# Reading a Nanobody Interface, One Swap at a Time

The target is a plasmid stabilization protein from unclassified Aureimonas, and the sequence shown may be only one domain of it. Proteins with this name often belong to toxin–antitoxin systems.

Target sequence: MTTPIFTDLAQRDLRRAAAQSLKLFGLRQSRRYVDRLTKGADALARDPRRGHIFDPEFPHHRRFLVEAHYLIYRQRPDGGILIVRILHSRMNLSSHL

The binder is a nanobody, a single antibody domain that makes contact mainly through three loops, CDR1 to CDR3.

Starting binder sequence: QVKLEESGGGSVQTGGSLRLTCAASGRTISDFDMGWFRQAPGKEREFVSGITWHGSTLGYADSVKGRFTISRDNAKNTVDLQMNSLKPEDTAIYYCAAIDYDPDSPEGDYTVYWGQGTQVTVSS

Folding the sequences together gives this model.
């Protein structure tokens, strides 16, 4: 119902992930991957509890894995979701919040 | 430093199968996203398939979907590419790549390590 909202940092993260995927894997794979990330965010909007709390210091933030990246998100007061960051799964996630 | 060595290449007829193996040494592959790429004569190197450090697929090139399967074995420190229903268009040098993301980089910096390649030739 409610479209996911992406923070300014998450928008930059998405552009970085797309650019890295383009450089490594080519245009078709980059477009497919952006679509997968976007569809992941839509799935979280439909079921905000699908992801998992990962750090007790951030009790309202959840992570949801899409291939190589975590969508880091939280639920908004209106019931929708806010995508806070999109971080490669190898990264130390809490350090980048 | 990680060293990557591809093996399993060779010549087969159309419709045949080959299994490529990328063996890593110097470091464990458990920390790397891994990929297979190929380069046909006169063409640029292209992505074939990838697999993340924790085993999720990074996709397949459209031209190989349904025919090729990537897998990793962290205990053996290898990544394999099972290639079925081979076509002459699959003829290329196949390269393994290890992608090492820096977990502390705010920009998500990474380094790519390449193997030397293994030749695959598919005859009519």
């Amino acid at each position: 119902m409610t479209t996911p909202i992406f923070t300014d940092l998450a928008q930059r993260d998405l552009r970085r992930a797309a650019a890295q995927s383009l450089k490594l894997f080519g245009l078709r794979q980059s477009r497919r991957y952006v679509d997968r990330l976007t569809k992941g965010a839509d799935a979280l909007a439909r079921d905000p509890r699908r992801g998992h709390i990962f750090d007790p210091e951030f009790p309202h933030h959840r992570r949801f894995l899409v291939e190589a990246h975590y969508l880091i998100y939280r639920q908004r007061p209106d019931g929708g979701i806010l995508i806070v960051r999109i971080l490669h799964s190898r990264m130390n996630l809490s350090s980048h919040l | 430093q990680v060293k990557l060595e591809e093996s399993g290449g060779g010549s087969v007829q159309t419709g045949g199968s080959l299994r490529l193996t990328c063996a890593a040494s110097g470091r464990t592959i458990s920390d790397f996203d891994m990929g297979w790429f190929r380069q046909a004569p006169g063409k640029e190197r292209e992505f074939v398939s990838g697999i993340t450090w924790h085993g999720s697929t990074l996709g397949y090139a459209d031209s190989v979907k349904g025919r090729f399967t990537i897998s990793r074995d962290n205990a053996k420190n290898t990544v394999d590419l099972q290639m079925n229903s081979l076509k002459p268009e699959d003829t290329a040098i196949y390269y393994c790549a290890a992608i090492d993301y820096d977990p502390d980089s705010p920009e998500g910096d990474y380094t790519v390590y390449w193997g030397q390649g293994t030749q695959v030739t598919v005859s009519s």

Residues are numbered sequentially along each chain, not by an antibody scheme.

The site pairs a helical face of the target (R16, Q20, L24, F25, R28, Q29, R32) with nearby strands and loops (L65, A68, H88, S89, R90, N92). It is rich in positive charge, with a greasy patch at L24 and F25. In the starting model, binder CDR3 lies along the helix and reaches N92, CDR1 meets H88 and R90, and CDR2 covers L65, A68 and S89. Framework residues F37, F47, Y60 and D62 add contacts around F25, R28 and Q29.

Structures and outcomes alike are computed: each swap is judged by how a structure prediction model rates the interface, and nothing is measured. Each step changes the incumbent, the best design so far, and only a better-ranked variant replaces it.

## Step 1: D31Q/W53S/D100L/G108L

How does D31Q/W53S/D100L/G108L, spread over all three CDRs, change affinity for the target?

Result: It probably lowers it, so the incumbent stays. Binder W53 had packed on S89 and R90 and hydrogen-bonded to S89; S53 holds nothing steadily. Q31 still packs on R90 but loses a backbone hydrogen bond. L108 gains packing on H88 and M91, yet D33, P103 and D104 lose their hydrogen bonds to H88 and N92. Small S53 probably leaves a gap, though four swaps together can't be separated.

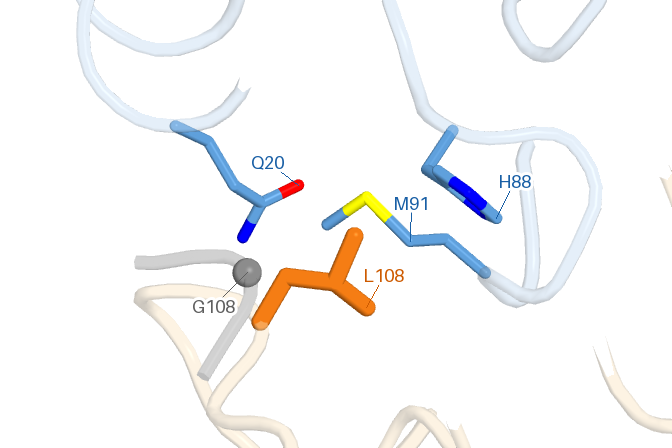
Close-up of G108L near target residues Q20, H88 and M91, with the old side chain gray, the new one orange and the target blue. Each close-up shows one of several predicted models, with close polar atoms joined by dashes; a bond that most other predictions lack is treated as absent in the text.

## Step 2: P106S/Y110N

Relative to the incumbent, is the P106S/Y110N variant, changed twice in CDR3, a tighter or a looser binder of the target?

Result: Looser, by prediction, and the incumbent stays. Position 106 sits lightly beside R16, M91 and H96 before and after. The visible change is at 110, where Y110 packs on Q20 and L24 but N110 only grazes Q20. A small polar side chain is probably a poor partner for greasy L24, although the pair was tested together.

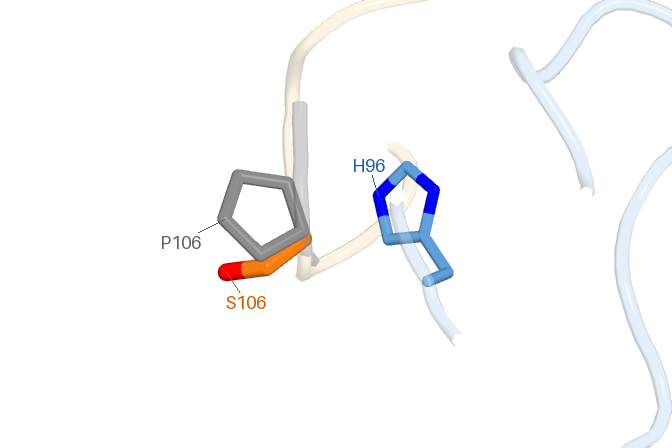
Close-up of P106S near target residue H96.

## Step 3: W53F/L58M/I99V/P103W

How would you characterise the impact of W53F/L58M/I99V/P103W, two swaps in CDR2 and two in CDR3, on the bound state?

Result: The bound state is predicted to be strongly destabilised, and the incumbent stays. In the incumbent, W53 holds S89 and R90, L58 makes a backbone hydrogen bond to R32, I99 packs on L24 and F25, and P103 pairs backbone to backbone with N92. The model can't place the variant reliably, so no new contacts can be read, and no single swap can be blamed.

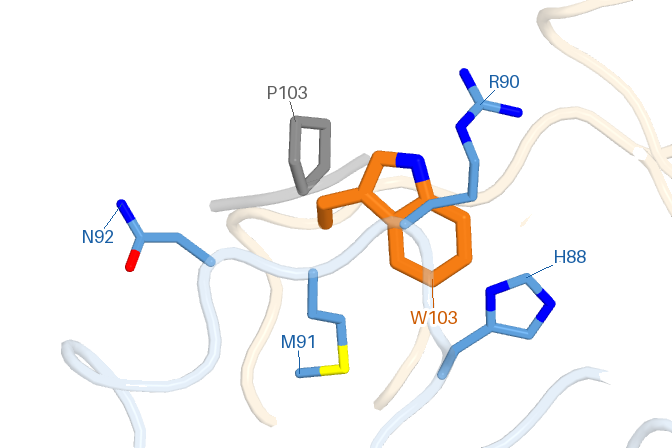
Close-up of P103W near target residues H88, R90, M91 and N92.

## Step 4: D33N/T57H/L58Y/P103T

If the D33N/T57H/L58Y/P103T variant were made, with changes in all three CDRs, would it lose grip on the target?

Result: Yes, its grip would be expected to loosen badly, and the incumbent stays. D33 hydrogen-bonds to H88, L58 and P103 make backbone hydrogen bonds to R32 and N92, and T57 sits loosely near E67. The variant's placement is again unreliable. Replacing D33 with neutral asparagine removes a negative charge from a positively charged site, which may contribute, but the four swaps are inseparable.

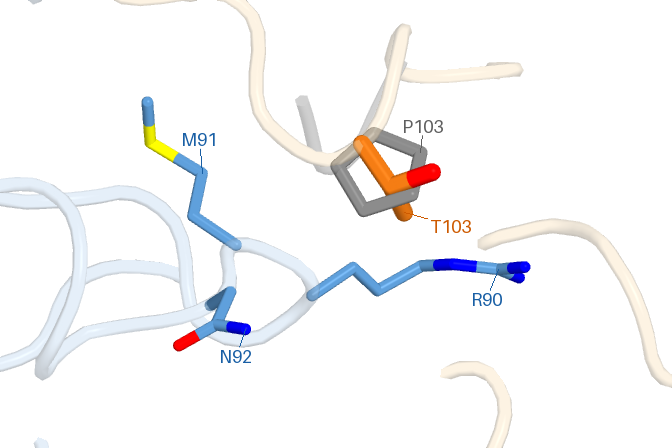
Close-up of P103T near target residues R90, M91 and N92.

## Step 5: D33W/D104S

How does D33W/D104S, one swap in CDR1 and one in CDR3, change affinity for the target?

Result: It probably lowers it by a wide margin, and the incumbent stays. Both aspartates had hydrogen-bonded to the target, D33 to H88 and D104 to N92. The model offers no trustworthy pose for the variant. Tryptophan is far bulkier than aspartate and carries no charge, so it probably suits the spot beside H88 poorly, but D104S may share the damage.

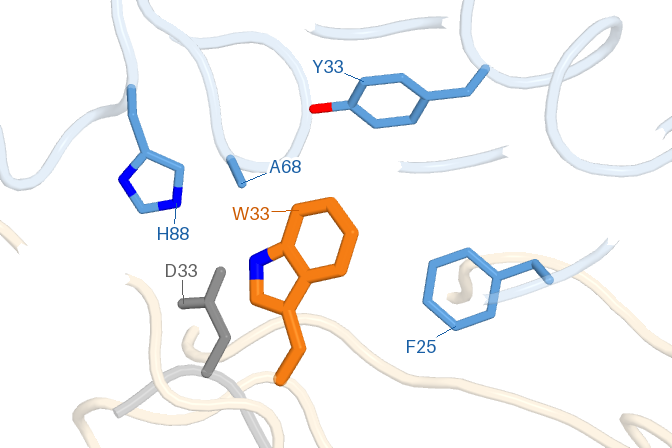
Close-up of D33W near target residues F25, Y33, A68 and H88.

## Step 6: S105T/G108R

Relative to the incumbent, is the S105T/G108R variant, changed twice in CDR3, a tighter or a looser binder of the target?

Result: Looser, by prediction, so the incumbent stays. G108 had made a backbone hydrogen bond to Q20, while R108 only brushes that residue. T105 loses the light contact S105 had with M91 and H96. Nearby, D104 lets go of N92 and E107 of R16. Adding a positive charge near R16 is probably unhelpful, though S105T may also matter.

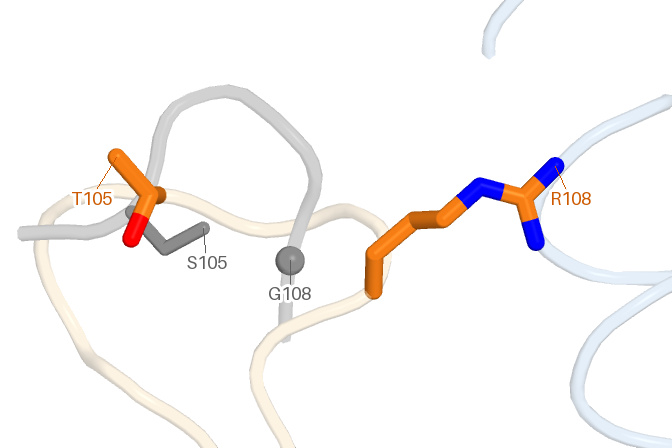
The old binder laid onto the new pose at G108R and S105T, with no target residue close enough to be drawn.

## Step 7: H54N

How would you characterise the impact of H54N, a single CDR2 swap, on the bound state?

Result: The bound state is predicted to be about unaltered, so the swap isn't adopted. H54 packs on L65 and hydrogen-bonds to S89; N54 touches both only lightly. The contacts suggest a loss that the ranking doesn't show, so this histidine probably contributes little that the smaller polar asparagine can't replace.

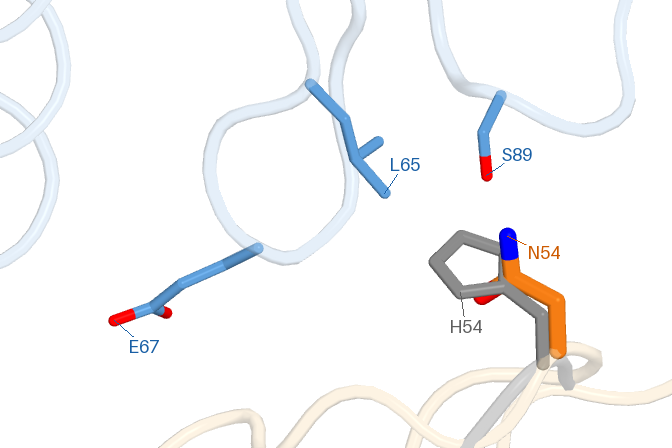
Close-up of H54N near target residues L65, E67 and S89.

## Step 8: W53L

If the W53L variant were made, a single change in CDR2, would it lose grip on the target?

Result: No, its grip would be expected to tighten, and L53 is carried forward. W53 had packed on S89 and R90 and hydrogen-bonded to S89. L53 keeps only the packing on R90, but its neighbors gain: T52 packs on E67, H54 on S89 and L58 on F25. A smaller greasy side chain probably lets the rest of CDR2 settle closer.

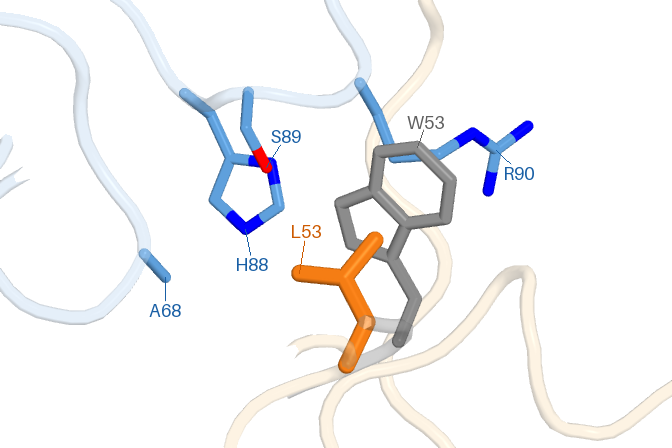
Close-up of W53L near target residues A68, H88, S89 and R90.

## Step 9: T52S/H54S/D109K/Y110K

How does T52S/H54S/D109K/Y110K, split between CDR2 and CDR3, change affinity for the target?

Result: It probably lowers it greatly, so the incumbent stays. T52 packs on E67 and A68, H54 on L65 and S89, and Y110 on Q20 and L24, while D109 has no steady contact. The variant has no dependable pose. Lysine at 110 puts a charge where Y110 met greasy L24, a likely problem, but the four swaps came together.

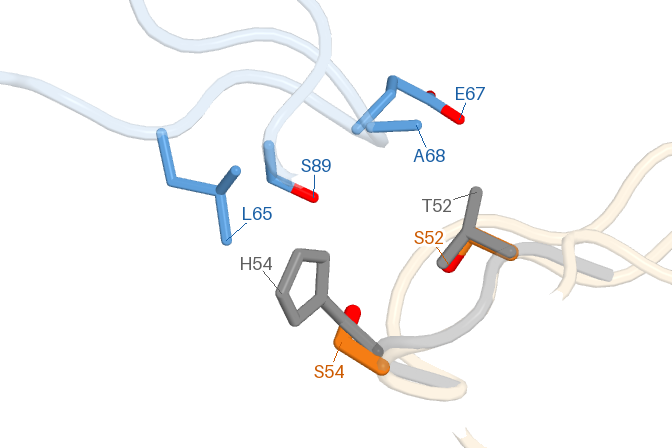
The variant laid onto the earlier design's pose at H54S and T52S, near target residues L65, E67, A68 and S89.

## Step 10: D31V/P103R

Relative to the incumbent, is the D31V/P103R variant, changed in CDR1 and CDR3, a tighter or a looser binder of the target?

Result: Tighter, by prediction, and both V31 and R103 are carried forward. V31 keeps the backbone hydrogen bond to R90 and the packing on it, and R103 keeps the backbone pairing with N92. Y101 gains packing on R90 while L53 loses its own. These contacts barely explain the gain, and the credit can't be divided.

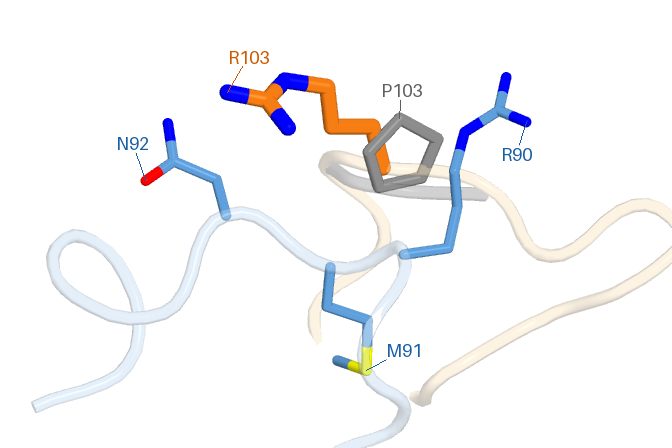
Close-up of P103R near target residues R90, M91 and N92.

## Step 11: T52K/H54I/L58R/R103Y

How would you characterise the impact of T52K/H54I/L58R/R103Y, three swaps in CDR2 and one in CDR3, on the bound state?

Result: The bound state is predicted to be strongly destabilised, and the incumbent stays. L58 had packed on F25 and made a backbone hydrogen bond to R32, so L58R brings a positive charge close to another one, a probable source of repulsion. T52, H54 and R103 also had contacts to lose. With no reliable pose, the shares remain unknown.

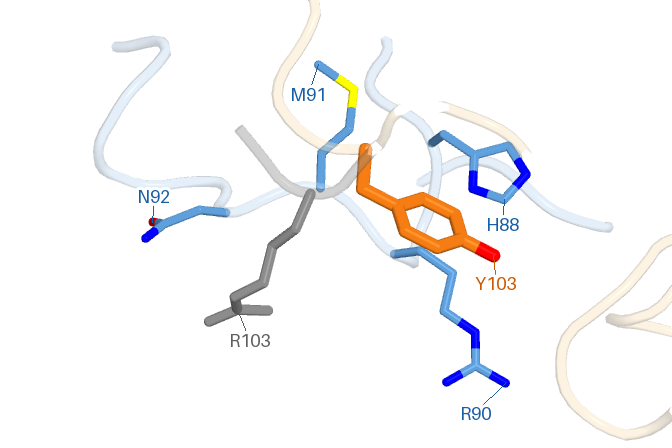
Close-up of R103Y near target residues H88, R90, M91 and N92.

## Step 12: H54N/Y110I

If the H54N/Y110I variant were made, with one change in CDR2 and one in CDR3, would it lose grip on the target?

Result: Yes, its grip would be expected to loosen, and the incumbent stays. N54 still packs on L65 and hydrogen-bonds to S89, losing only the packing on S89. I110 keeps Q20 but loses L24. H54N alone was neutral on an earlier incumbent, which hints at Y110I without proving it.

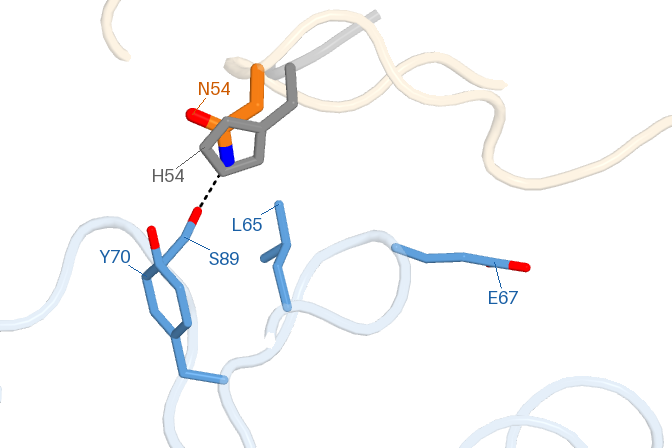
Close-up of H54N near target residues L65, E67, Y70 and S89.

## Step 13: I99V

How does I99V, a single CDR3 swap, change affinity for the target?

Result: It probably lowers it sharply, and the incumbent stays. I99 packs on L24 and F25; V99 reaches only L24. L58 newly packs on the target's Y33, and R103 hydrogen-bonds to the backbone of R90, but neither rescues the ranking. Valine is one carbon smaller than isoleucine, so it probably fills the greasy patch less well.

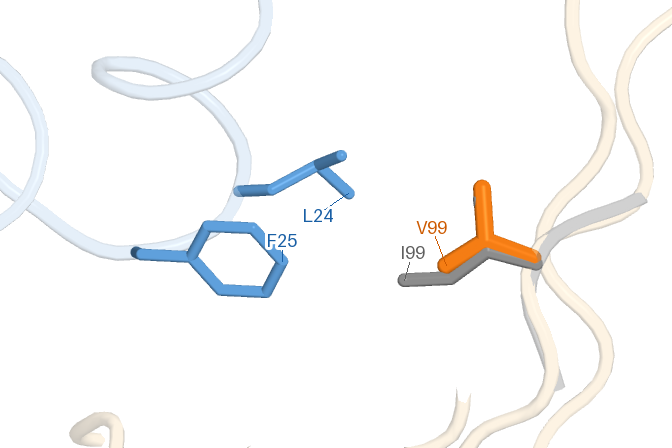
Close-up of I99V near target residues L24 and F25.

## Step 14: R27W/G108L

Relative to the incumbent, is the R27W/G108L variant, changed in CDR1 and CDR3, a tighter or a looser binder of the target?

Result: Much looser, by prediction, so the incumbent stays. R27 sits near R90 with the same charge, yet W27, which removes that clash, finds no steady contact. L108 keeps the backbone hydrogen bond to Q20 and adds packing on R16 and M91, while framework F37 loses L24. The contacts don't account for so large a drop.

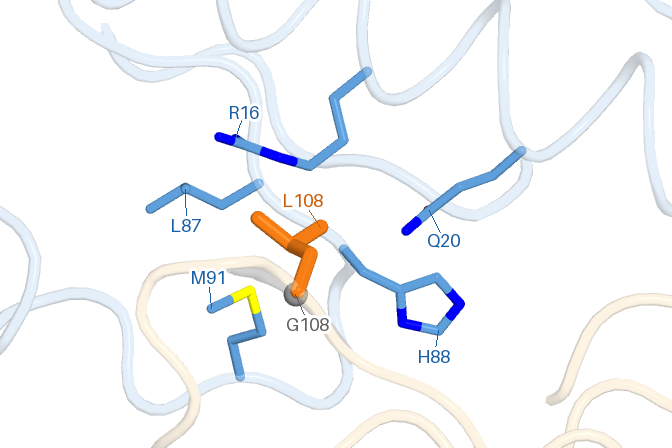
Close-up of G108L near target residues R16, Q20, L87, H88 and M91.

## Step 15: Y101R/R103H/E107Q/Y110F

How would you characterise the impact of Y101R/R103H/E107Q/Y110F, all in CDR3, on the bound state?

Result: The bound state is predicted to be strongly destabilised, and the incumbent stays. E107 had a salt bridge and a backbone hydrogen bond to R16; Q107 has neither. R101 keeps H88 but not R90, H103 loses the pairing with N92, and F110 still packs on Q20 and L24. Losing the negative charge opposite R16 is a likely factor, among several.

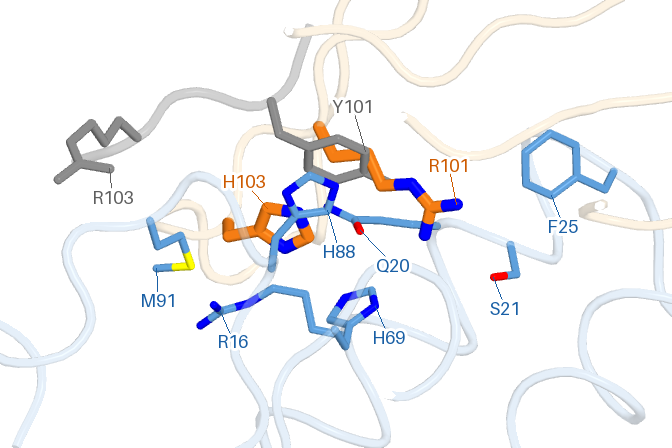
The old binder laid onto the new pose at R103H and Y101R, near target residues R16, Q20, S21, F25, H69, H88 and M91.

## Step 16: T52S/D100E/D109P/Y110I

If the T52S/D100E/D109P/Y110I variant were made, with one change in CDR2 and three in CDR3, would it lose grip on the target?

Result: No, its grip would be expected to tighten, and all four swaps are carried forward. S52 hydrogen-bonds to the backbone of E67 and still packs on A68. E100 keeps D100's salt bridge with R90 and adds packing, probably because glutamate is longer. I110 holds both Q20 and L24, and P109, like D109, touches nothing steadily. Some packing by F37, H54 and Y101 is lost, and the credit stays shared.

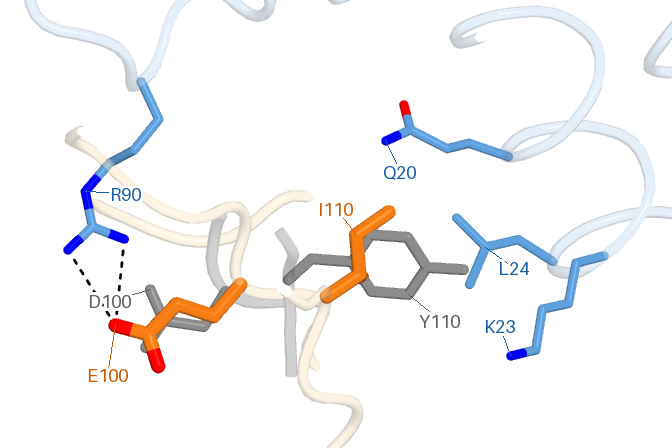
Close-up of Y110I and D100E near target residues Q20, K23, L24 and R90.

## Step 17: Y101F

How does Y101F, a single CDR3 swap, change affinity for the target?

Result: It probably leaves it about unchanged, so Y101 stays. Both side chains pack on H88. Phenylalanine is tyrosine without the hydroxyl, so the aromatic ring is probably what matters here.

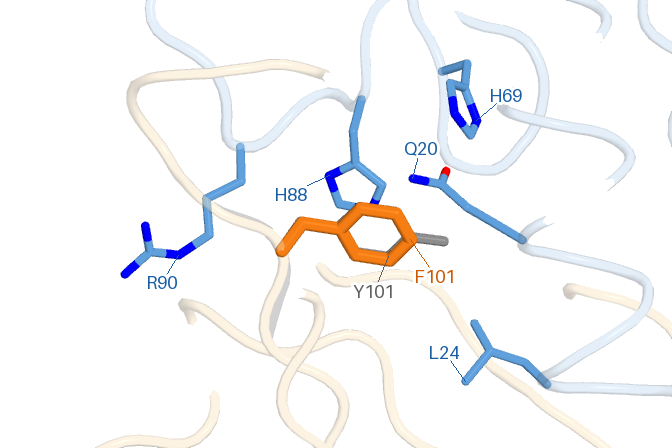
Close-up of Y101F near target residues Q20, L24, H69, H88 and R90.

## The final design

The best design is the one from step 16, carrying D31V, T52S, W53L, D100E, P103R, D109P and Y110I. It is predicted to bind far better than the start.

Final binder sequence: QVKLEESGGGSVQTGGSLRLTCAASGRTISVFDMGWFRQAPGKEREFVSGISLHGSTLGYADSVKGRFTISRDNAKNTVDLQMNSLKPEDTAIYYCAAIEYDRDSPEGPITVYWGQGTQVTVSS

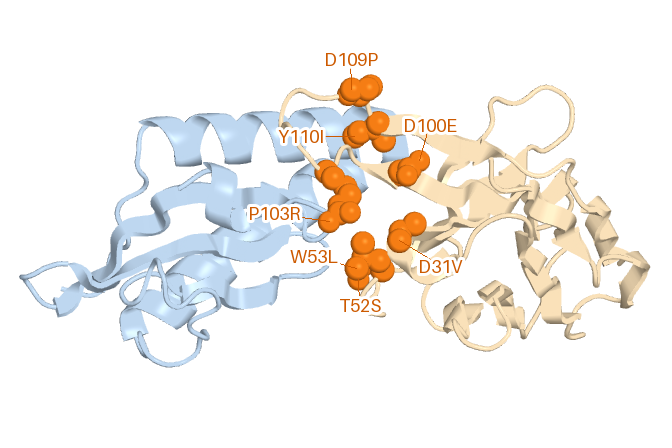
The whole final complex, with the target pale blue, the binder pale orange and the side chains that differ from the start shown as orange spheres.

## What this target wants from a binder

The predictions favor a greasy anchor at 99 that fills the patch at L24 and F25. Isoleucine does this, and even valine alone costs a great deal. Position 110 also faces L24 and seems to want a greasy or aromatic side chain; asparagine and lysine appear only in losing sets, while isoleucine has mixed results.

They also favor acids facing the target's positive charge: D33 at H88, E100 at R90, D104 at N92 and H96, E107 at R16 and framework D62 at R28. Every set that neutralises one of the four CDR acids ranks worse, though always alongside other swaps.

In CDR2, leucine at 53 beats tryptophan in a clean test, leucine at 58 is best left alone, and small S52 suits the spot beside E67 and A68. Position 54 tolerates asparagine in one background. At 101 an aromatic ring on H88 seems to be enough.

Position 103 works through its backbone at N92. Arginine sits in the winning set, while tryptophan, threonine, tyrosine and histidine all appear in losing ones. Glycine at 108 is best kept, since both leucine and arginine come with losses. Above all, avoid shrinking the anchor at 99, and be wary of adding positive charge along the arginine-rich helix.